# Swap by Swap: A Nanobody on a PqqD Family Protein

The target is a PqqD family protein from Lysobacter daejeonensis, possibly one domain of it. The binder is a nanobody, a single antibody domain that reaches its target mainly through three loops, CDR1 to CDR3. Every verdict on binding below comes from interface scores calculated on predicted structures; nothing here is measured.

Target sequence: MASNAHLSPDVRMQVTGTESVLLDLRSERYFGLNAVGTRVWQLLTANPSLQAAHQAVLQEYEVGADQLAQDMLTLVAQLAEAGLLTLDA

Starting binder sequence: QVQLVESGGGLVQAGGSLRLSCAASRRTDSIKATAWFRQAPGKEREFVAKIHRTFGLSTYGDSVKGRFTISRDNAEYLVYLQMDSLKPEDTAVYYCAASDRPRFSTDLEDFDYWGQGTQVTVSS

The predicted pose of the binder on its target:
Amino acid sequence: MASNAHLSPDVRMQVTGTESVLLDLRSERYFGLNAVGTRVWQLLTANPSLQAAHQAVLQEYEVGADQLAQDMLTLVAQLAEAGLLTLDA
Amino acid sequence: QVQLVESGGGLVQAGGSLRLSCAASRRTDSIKATAWFRQAPGKEREFVAKIHRTFGLSTYGDSVKGRFTISRDNAEYLVYLQMDSLKPEDTAVYYCAASDRPRFSTDLEDFDYWGQGTQVTVSS
């Protein structure tokens, strides 16, 4: 979790209830996220640090730290493959 | 061995709605993503929607975006496809598919398990 995730400036988010839809203006594709995924995206909007986002989610949800870290890395890898963010060392 | 069973198909007038369900019988903890594909007569199987296990990350085919919603009920081993604003062009057999790999792909070859399909017919 030492990496930074830089969200694409071309993605627009609309929150519906606790979930969200992301629209990538470049590819014209849209994506859904559930409540926890939406919160992760919001945290990364404010601070690109994956470590900070991981700590914030741990304080807000009853989840195991190791499982959450693994799930967040999986999500970020998938979002990067889809072109919605880039990872930085 | 995972068995996928679709339900909820039927006949509906244009502009109407249907909700399809996909139930997995076993090994749902190994399933990393579930998708819907469709095939109209004489056409190739087309990607409709996919939902990943991780944070509900979902994506949609261009022809259905804004009208269809994929969702997952973790407790029930169920994946739904809510289809709104249906058009005659949506008429097809809809198939549930699943992958035990975490890849972000919509290609048919990346799905390991397939259901038998459910017919959706949209009349004008």

Residues are numbered sequentially along each chain, not by an antibody scheme.

## The site

The target offers a strand (Arg29 to Leu33), a loop residue, Asn34, and two helices. Phe31, Leu33, Val36, Met72, Leu75 and Leu79 make a greasy surface; Arg29, Asp71, Gln78 and Glu81 add charge and polarity.

The starting binder meets this surface mostly with CDR2. Its Phe55 packs among Val36, Gly37, Leu68, Asp71, Met72 and Leu75, while its Leu57 covers Phe31, Leu33, Leu75, Gln78 and Leu79. The backbones of binder Phe55 and Ser58 hydrogen-bond to the backbones of target Asn34 and Gly32. CDR3 adds Pro102 and Phe104. Each mutant below is compared with the current lead, the best design so far.

## Phe104Ser

Phe104, in the binder's CDR3, packs against target Phe31, Glu81 and Ala82. The swap replaces a large aromatic ring with a small polar side chain. Would the Phe104Ser mutant be predicted to bind less well than the current lead?

Result: No, it is predicted to bind better, and it becomes the current lead. Ser104 has no steady contact of its own. Elsewhere, binder Asp62 gains a salt bridge with target Arg29, and the backbone of Thr54 hydrogen-bonds to Asn34. Those gains may outweigh the lost ring, though why they appear is unclear.

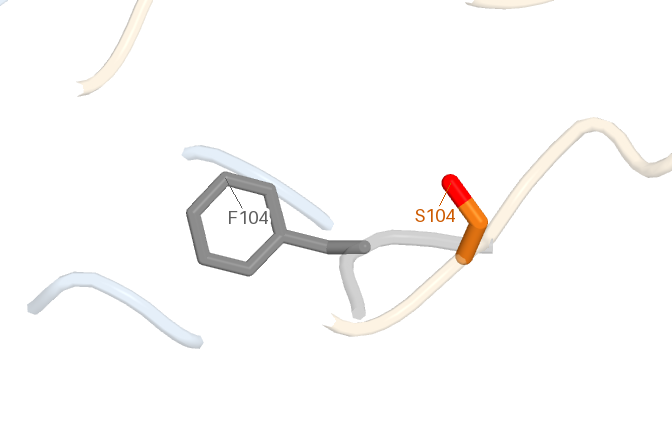
Close-up of Phe104Ser, old side chain gray and new one orange, with the old binder laid onto the new pose; target residues would be blue, but none is close enough to be drawn. Only one of the repeated predictions is pictured each time, with dashes for its possible hydrogen bonds; the discussion ignores those that don't recur across predictions.

## Arg53Lys, Leu57Phe and Pro102Asp

Three swaps arrive together. In CDR2, Arg53 only grazes target Asn34, and Leu57 sits on the greasy patch from Phe31 to Leu79. In CDR3, Pro102 just reaches Thr74. Is predicted binding lost with this trio?

Result: No, it is gained, and all three swaps are carried forward. Phe57 covers the same five target residues as Leu57, Asp102 hydrogen-bonds to Gln78, and Lys53 touches nothing steadily. The new polar pairing at Gln78 is a plausible help, but the trio's gain can't be assigned to any one swap. It also comes despite losing the Asp62 salt bridge.

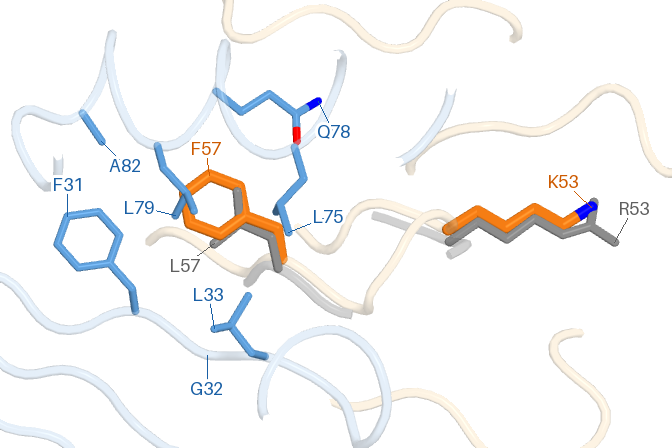
Close-up of Leu57Phe and Arg53Lys, with target Phe31, Gly32, Leu33, Leu75, Gln78, Leu79 and Ala82.

## Ser58Asn and Ser104Lys

Ser58 in CDR2 pairs backbone to backbone with target Gly32 and packs on it. Ser104 in CDR3 now hydrogen-bonds to Glu81. Asparagine is bulkier than serine, and lysine brings a positive charge close to an acidic residue. If both swaps were made, would predicted binding suffer?

Result: Yes, by a large margin, and the lead stands. The model settles on no reliable placement, so the new contacts are unknown. Opposite charges at Glu81 ought to attract, so charge alone doesn't explain the loss, and the two swaps can't be told apart.

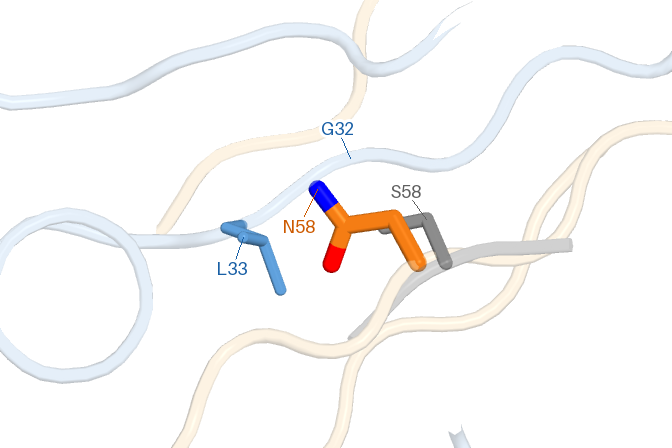
Close-up of Ser58Asn, with target Gly32 and Leu33.

## Phe55Gly and Gly56Ala

Phe55 is the CDR2 ring buried among Val36, Gly37, Leu68, Asp71, Met72 and Leu75. Its neighbor Gly56 lightly brushes Gly32, Leu33 and Asn34. One swap removes a whole side chain; the other adds a methyl group. Briefly: Phe55Gly with Gly56Ala, and predicted binding?

Result: It is impaired, plainly, and the lead is unchanged. Gly55 merely skims Asn34, although Ala56 takes up a backbone pairing with that residue. The likely cost is the greasy contact that vanishes with the ring, though the pair was tested only together.

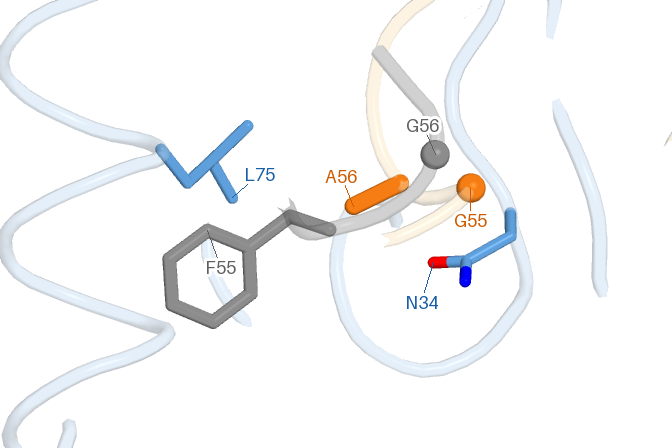
Close-up of Phe55Gly and Gly56Ala, with the old binder laid onto the new pose and target Asn34 and Leu75.

## Gly56Ile

Here Gly56 changes alone. It has no side chain and lies lightly against target Gly32, Leu33 and Asn34; isoleucine is bulky and branched. Does the Gly56Ile mutant gain or lose predicted affinity for the target?

Result: It loses affinity, heavily, so glycine stays. No trustworthy pose emerges to show where Ile56 goes. A reasonable inference is that this close stretch of CDR2 has little room for a large side chain.

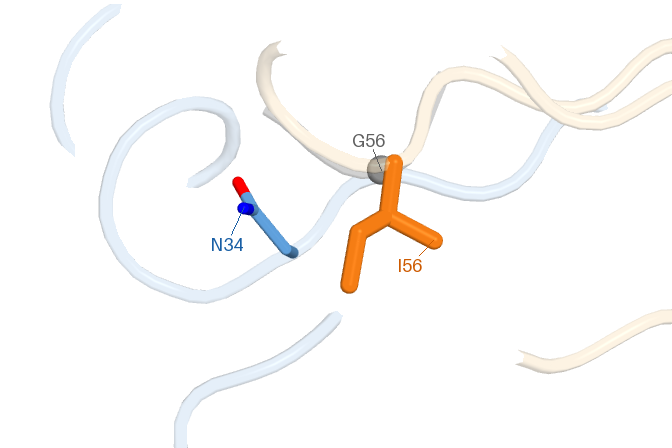
Close-up of Gly56Ile, with target Asn34.

## Phe55Asp

Phe55 again, this time alone: the aromatic ring in the greasy pocket becomes a short, negatively charged side chain. Would the Phe55Asp mutant be predicted to bind less well than the current lead?

Result: Yes, far less well, and the lead keeps its phenylalanine. The modelled pose is too uncertain to read contacts from. The chemistry is suggestive, since aspartate would give up greasy packing and bring a negative charge near the target's own Asp71.

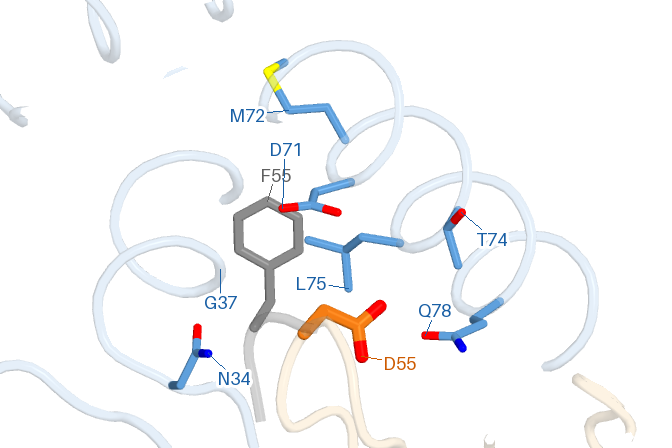
Close-up of Phe55Asp, with target Asn34, Gly37, Asp71, Met72, Thr74, Leu75 and Gln78.

## His52Tyr, Phe57Trp and Ser58Pro

All three positions are in CDR2. His52 hydrogen-bonds to target Gln78, Phe57 covers the patch around Phe31 and Leu79, and Ser58 pairs with Gly32 through its backbone. Is predicted binding lost with this combination?

Result: Yes, it declines sharply, and none of the swaps is kept. The interface can't be placed with confidence. Proline has no backbone N-H to offer, so Ser58Pro may disturb the pairing with Gly32, but the other two swaps could share the blame.

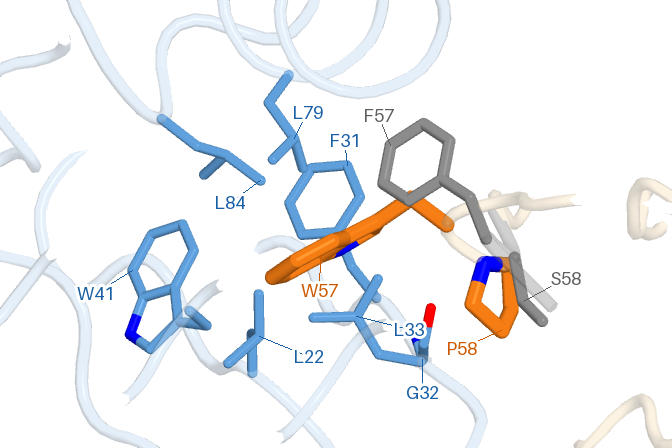
Close-up of Phe57Trp and Ser58Pro, with the mutant laid onto the earlier design's pose and target Leu22, Phe31, Gly32, Leu33, Trp41, Leu79 and Leu84.

## Phe55Ile and Ser58Thr

Both swaps look mild. Phe55 stays greasy but loses its ring, and Ser58, beside target Gly32, keeps its hydroxyl and gains a methyl group. If both were made, would predicted binding suffer?

Result: Yes, severely, and the lead holds. The prediction offers no dependable pose, so nothing shows which swap matters more. Isoleucine can't reproduce the flat ring's shape, which may be part of the cost.

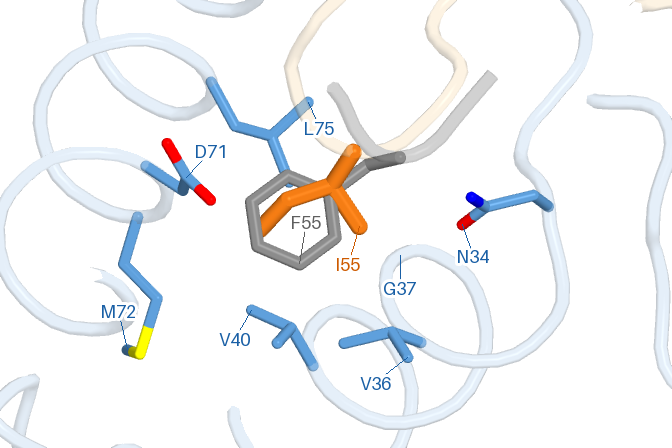
Close-up of Phe55Ile, with target Asn34, Val36, Gly37, Val40, Asp71, Met72 and Leu75.

## Phe57Glu and Ser104Phe

Phe57 rests on Phe31, Leu33, Leu75, Gln78 and Leu79, and would become negatively charged. Ser104, which hydrogen-bonds to target Glu81, would return to the starting design's phenylalanine. Briefly: Phe57Glu with Ser104Phe, and predicted binding?

Result: It is strongly impaired, and both positions stay as they were. The new arrangement is left unresolved. A charged side chain suits a greasy patch poorly, so Phe57Glu is a natural suspect, though the pairing doesn't prove it.

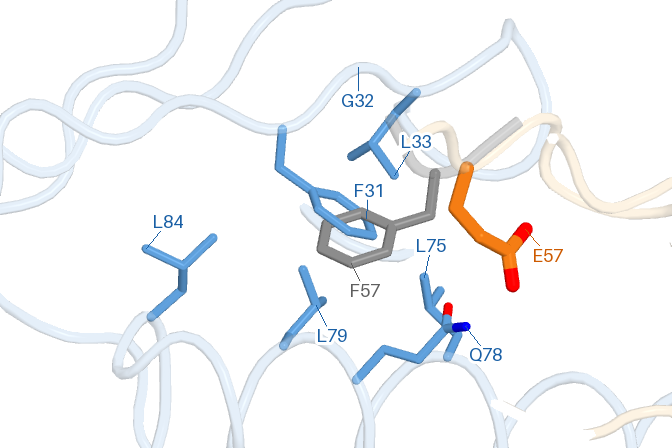
Close-up of Phe57Glu, with target Phe31, Gly32, Leu33, Leu75, Gln78, Leu79 and Leu84.

## Thr28Ala, Phe55Gly and Gly56Glu

Thr28, in CDR1, has no steady contact with the target. Phe55 fills the greasy pocket, and Gly56 brushes the stretch from Gly32 to Asn34. Does this triple mutant gain or lose predicted affinity?

Result: It loses a great deal, and the lead remains. Again the model commits to no clear pose. Removing the ring at 55 while adding a bulky charge at 56 probably costs packing and space, but the shares can't be separated.

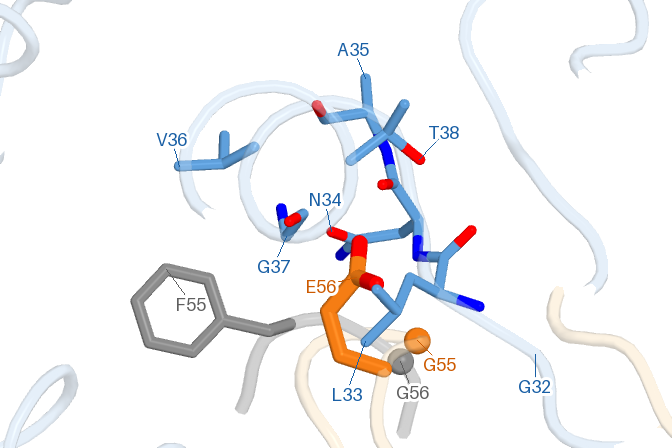
Close-up of Phe55Gly and Gly56Glu, with the mutant laid onto the earlier design's pose and target Gly32, Leu33, Asn34, Ala35, Val36, Gly37 and Thr38.

## Ser58Leu

Ser58 now changes alone. It packs on target Gly32 and pairs with it backbone to backbone; leucine is larger and greasy. Would the Ser58Leu mutant be predicted to bind less well than the current lead?

Result: Yes, much less well, so serine stays. Yet Leu58 keeps both the backbone pairing and the packing on Gly32, and binder Asp102 even gains contact with Thr74. The listed contacts don't explain the drop.

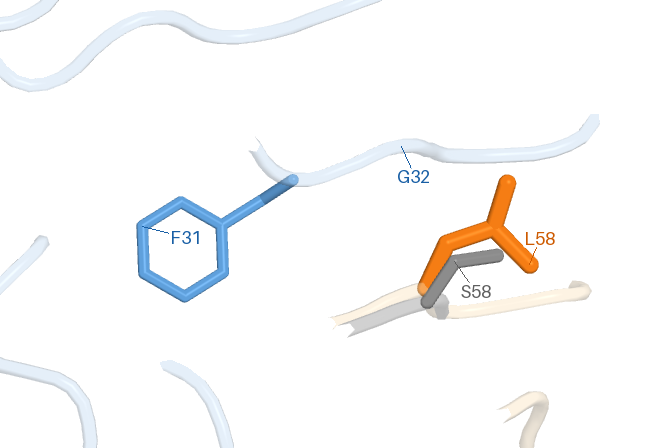
Close-up of Ser58Leu, with target Phe31 and Gly32.

## Phe55Leu

Phe55 is swapped alone for leucine, which is smaller and not aromatic but still greasy. The ring's partners are Val36, Gly37, Leu68, Asp71, Met72 and Leu75. Is predicted binding lost with Phe55Leu?

Result: No, it is preserved, about level with the lead, which still keeps phenylalanine. Leu55 retains the backbone pairing with Asn34 and most of the packing, letting go of Leu68 and Met72. Greasy character seems to count for more here than the ring itself.

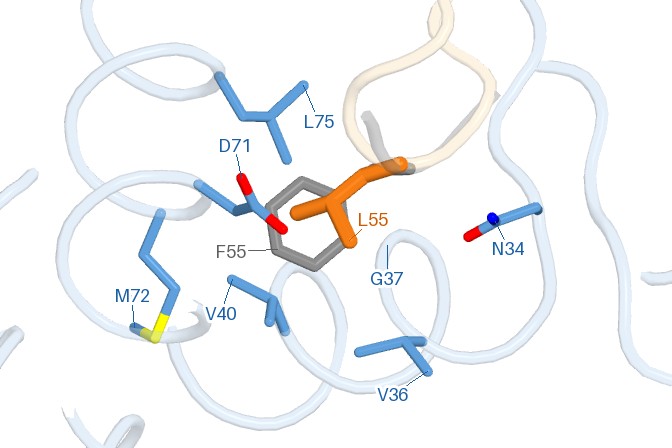
Close-up of Phe55Leu, with target Asn34, Val36, Gly37, Val40, Asp71, Met72 and Leu75.

## Thr54Lys and Asp100Glu

Thr54, in CDR2, packs against target Asp71. Asp100, in CDR3, touches nothing steadily, and its swap keeps the negative charge. If both were made, would predicted binding suffer?

Result: No, it would improve, and this mutant becomes the current lead. Lys54 forms a salt bridge with Asp71, and its backbone hydrogen-bonds to Asn34. Opposite charges meeting at Asp71 are the likeliest reason, as Glu100 still makes no steady contact, but the swaps weren't tested apart.

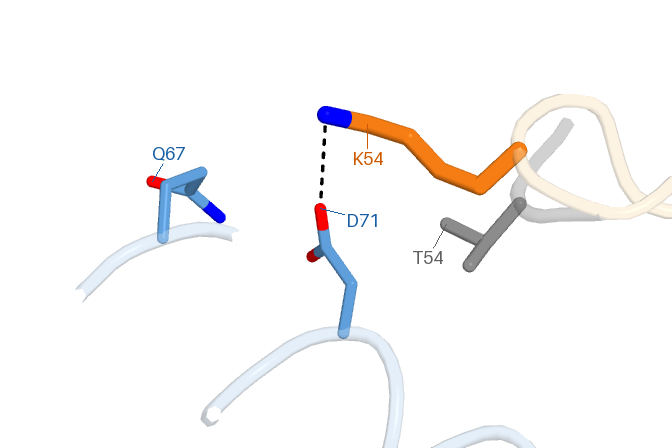
Close-up of Thr54Lys, with target Gln67 and Asp71.

## Phe57Trp

Phe57 now reaches Leu84 as well as Phe31, Leu33, Leu75, Gln78 and Leu79. Tryptophan is a larger aromatic. Briefly: Phe57Trp and predicted binding?

Result: No real effect; the mutant roughly ties, and the lead keeps phenylalanine. Trp57 holds every one of those contacts and adds Ala82, while binder His52 loses its hold on Gln78. One change may offset the other.

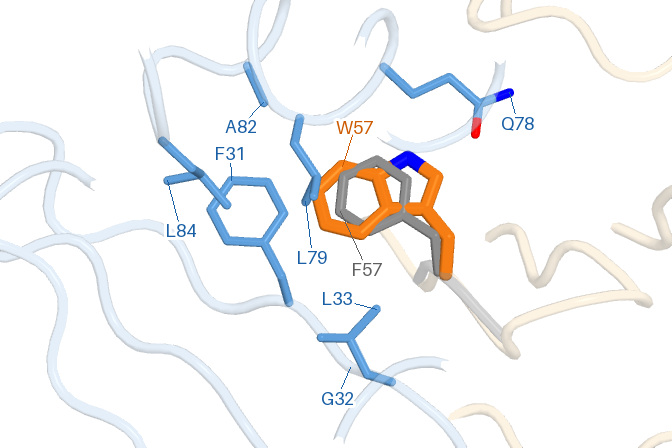
Close-up of Phe57Trp, with target Phe31, Gly32, Leu33, Gln78, Leu79, Ala82 and Leu84.

## Phe55Leu, Gly56Leu and Asp102Tyr

Phe55 fills its greasy pocket, Gly56 skims Gly32 to Asn34, and Asp102 hydrogen-bonds to target Gln78 and packs on Thr74. Does this triple mutant gain or lose predicted affinity?

Result: It loses affinity by a wide margin, and the lead stands. No believable pose is produced. Phe55Leu alone was neutral in the earlier lead, so suspicion shifts to bulk at 56 or the lost charge at 102, without deciding between them.

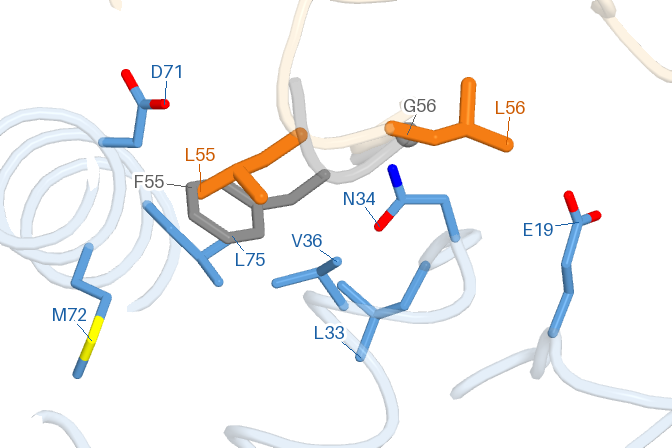
Close-up of Phe55Leu and Gly56Leu, with target Glu19, Leu33, Asn34, Val36, Asp71, Met72 and Leu75.

## Phe55Ala, Gly56Asp and Ser58Thr

Three CDR2 swaps hit the ring in the pocket, the bare glycine beside it and the serine paired with target Gly32. Would this mutant be predicted to bind less well than the current lead?

Result: Yes, far less well, and nothing is carried forward. The binding pose is left in doubt. Alanine is too small to replace the ring's packing, which probably contributes, but three swaps at once hide the individual costs.

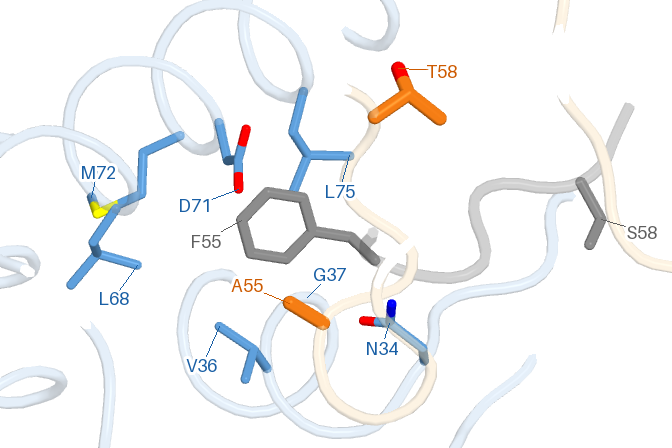
Close-up of Phe55Ala and Ser58Thr, with target Asn34, Val36, Gly37, Leu68, Asp71, Met72 and Leu75.

## Ser104Arg

Ser104 hydrogen-bonds to target Glu81. Arginine is long and positively charged, an apparent match for that acid. Is predicted binding lost with Ser104Arg?

Result: Yes, it declines plainly, and serine stays. Arg104 does form the salt bridge with Glu81 and packs on it, but the backbone hydrogen bond from binder Asp102 to Gln78 disappears. That loss may contribute; the contacts at 104 itself would suggest a gain.

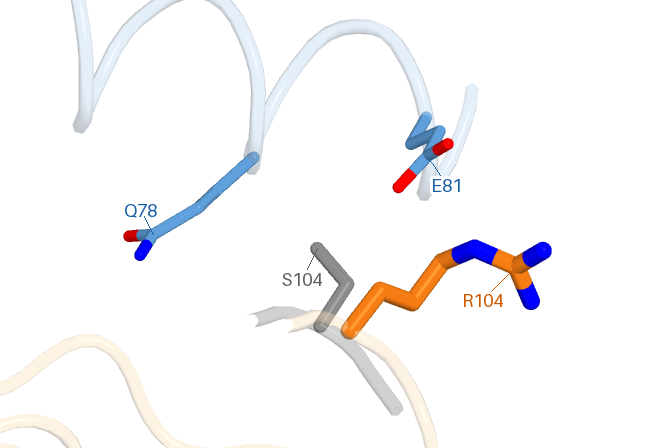
Close-up of Ser104Arg, with target Gln78 and Glu81.

## His52Ser, Phe55Ile and Phe57Leu

His52 hydrogen-bonds to Gln78, while Phe55 and Phe57 cover the greasy surface. All three side chains shrink. If these swaps were made, would predicted binding suffer?

Result: Yes, badly, and the lead is kept. Ser52 hardly meets Gln78, Ile55 loses the backbone pairing with Asn34, and Leu57 gives up Leu33, Leu75 and Leu84. The Lys54 salt bridge with Asp71 goes too. Less greasy surface is a likely part of the cost.

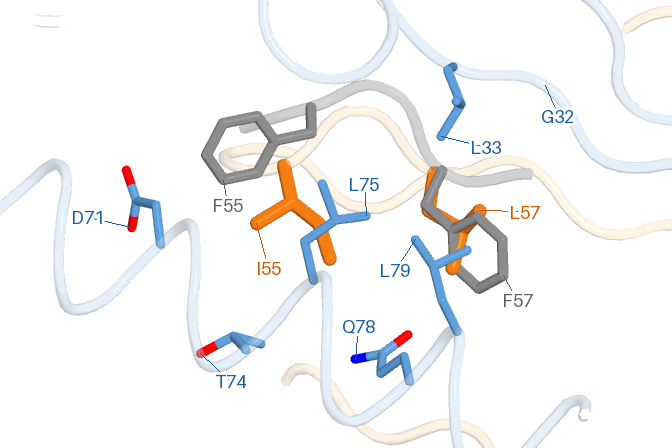
Close-up of Phe55Ile and Phe57Leu, with target Gly32, Leu33, Asp71, Thr74, Leu75, Gln78 and Leu79.

## His52Phe, Phe57Leu and Asp102Pro

His52 and Asp102 both hydrogen-bond to target Gln78, and Phe57 covers the greasy patch. Briefly: these three swaps together, and predicted binding?

Result: It is impaired, plainly, and the lead survives. Phe52 and Pro102 still touch Gln78, but neither side chain can hydrogen-bond to it, and Leu57 loses Leu84. Weaker polar pairing at Gln78 is a fair inference, with no single swap to blame.

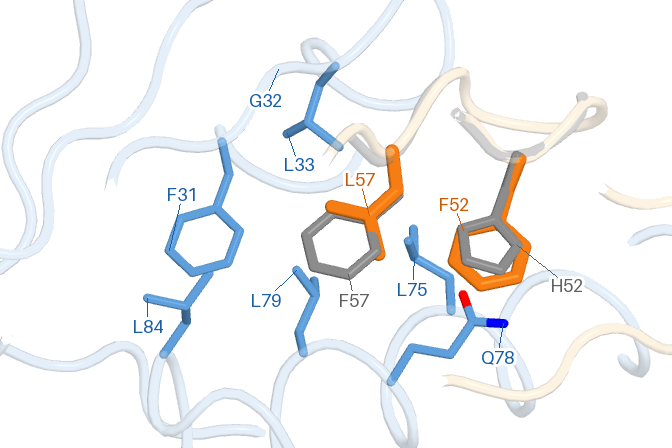
Close-up of Phe57Leu and His52Phe, with target Phe31, Gly32, Leu33, Leu75, Gln78, Leu79 and Leu84.

## The best design

The best design overall is the lead set by Thr54Lys and Asp100Glu. It also carries Phe104Ser, Arg53Lys, Leu57Phe and Pro102Asp, and is predicted to bind far better than the start.

Final binder sequence: QVQLVESGGGLVQAGGSLRLSCAASRRTDSIKATAWFRQAPGKEREFVAKIHKKFGFSTYGDSVKGRFTISRDNAEYLVYLQMDSLKPEDTAVYYCAASERDRSSTDLEDFDYWGQGTQVTVSS

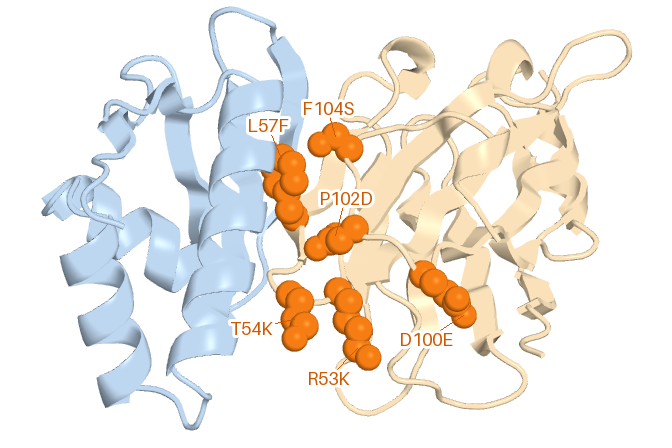
The whole final complex, target pale blue and binder pale orange, with the side chains that differ from the start as orange spheres.

## What this target wants from a binder

The predictions favor a CDR2 that carries most of the interface. Position 55 wants a sizeable greasy side chain: phenylalanine and leucine score alike, aspartate fails alone, and glycine or alanine appears only in losing combinations. Position 57, over Phe31 and Leu79, favors an aromatic. Phenylalanine and tryptophan tie, while glutamate and a return to leucine occur only in losing groups.

Position 56 is best left as glycine, as every replacement tried loses, with isoleucine the clear single case. Position 58 is best left as serine; leucine fails alone, for reasons the contacts don't show.

Around this core, charge and polarity help when they match. Lysine at 54 suits Asp71, and aspartate at 102 suits Gln78, though both arrived with other swaps. At 104, small serine is preferred to phenylalanine and to arginine, a reminder that an added salt bridge doesn't guarantee a better predicted binder. Avoid, then, charge in the greasy pocket, bulk at 56, and trading away several CDR2 contacts at once.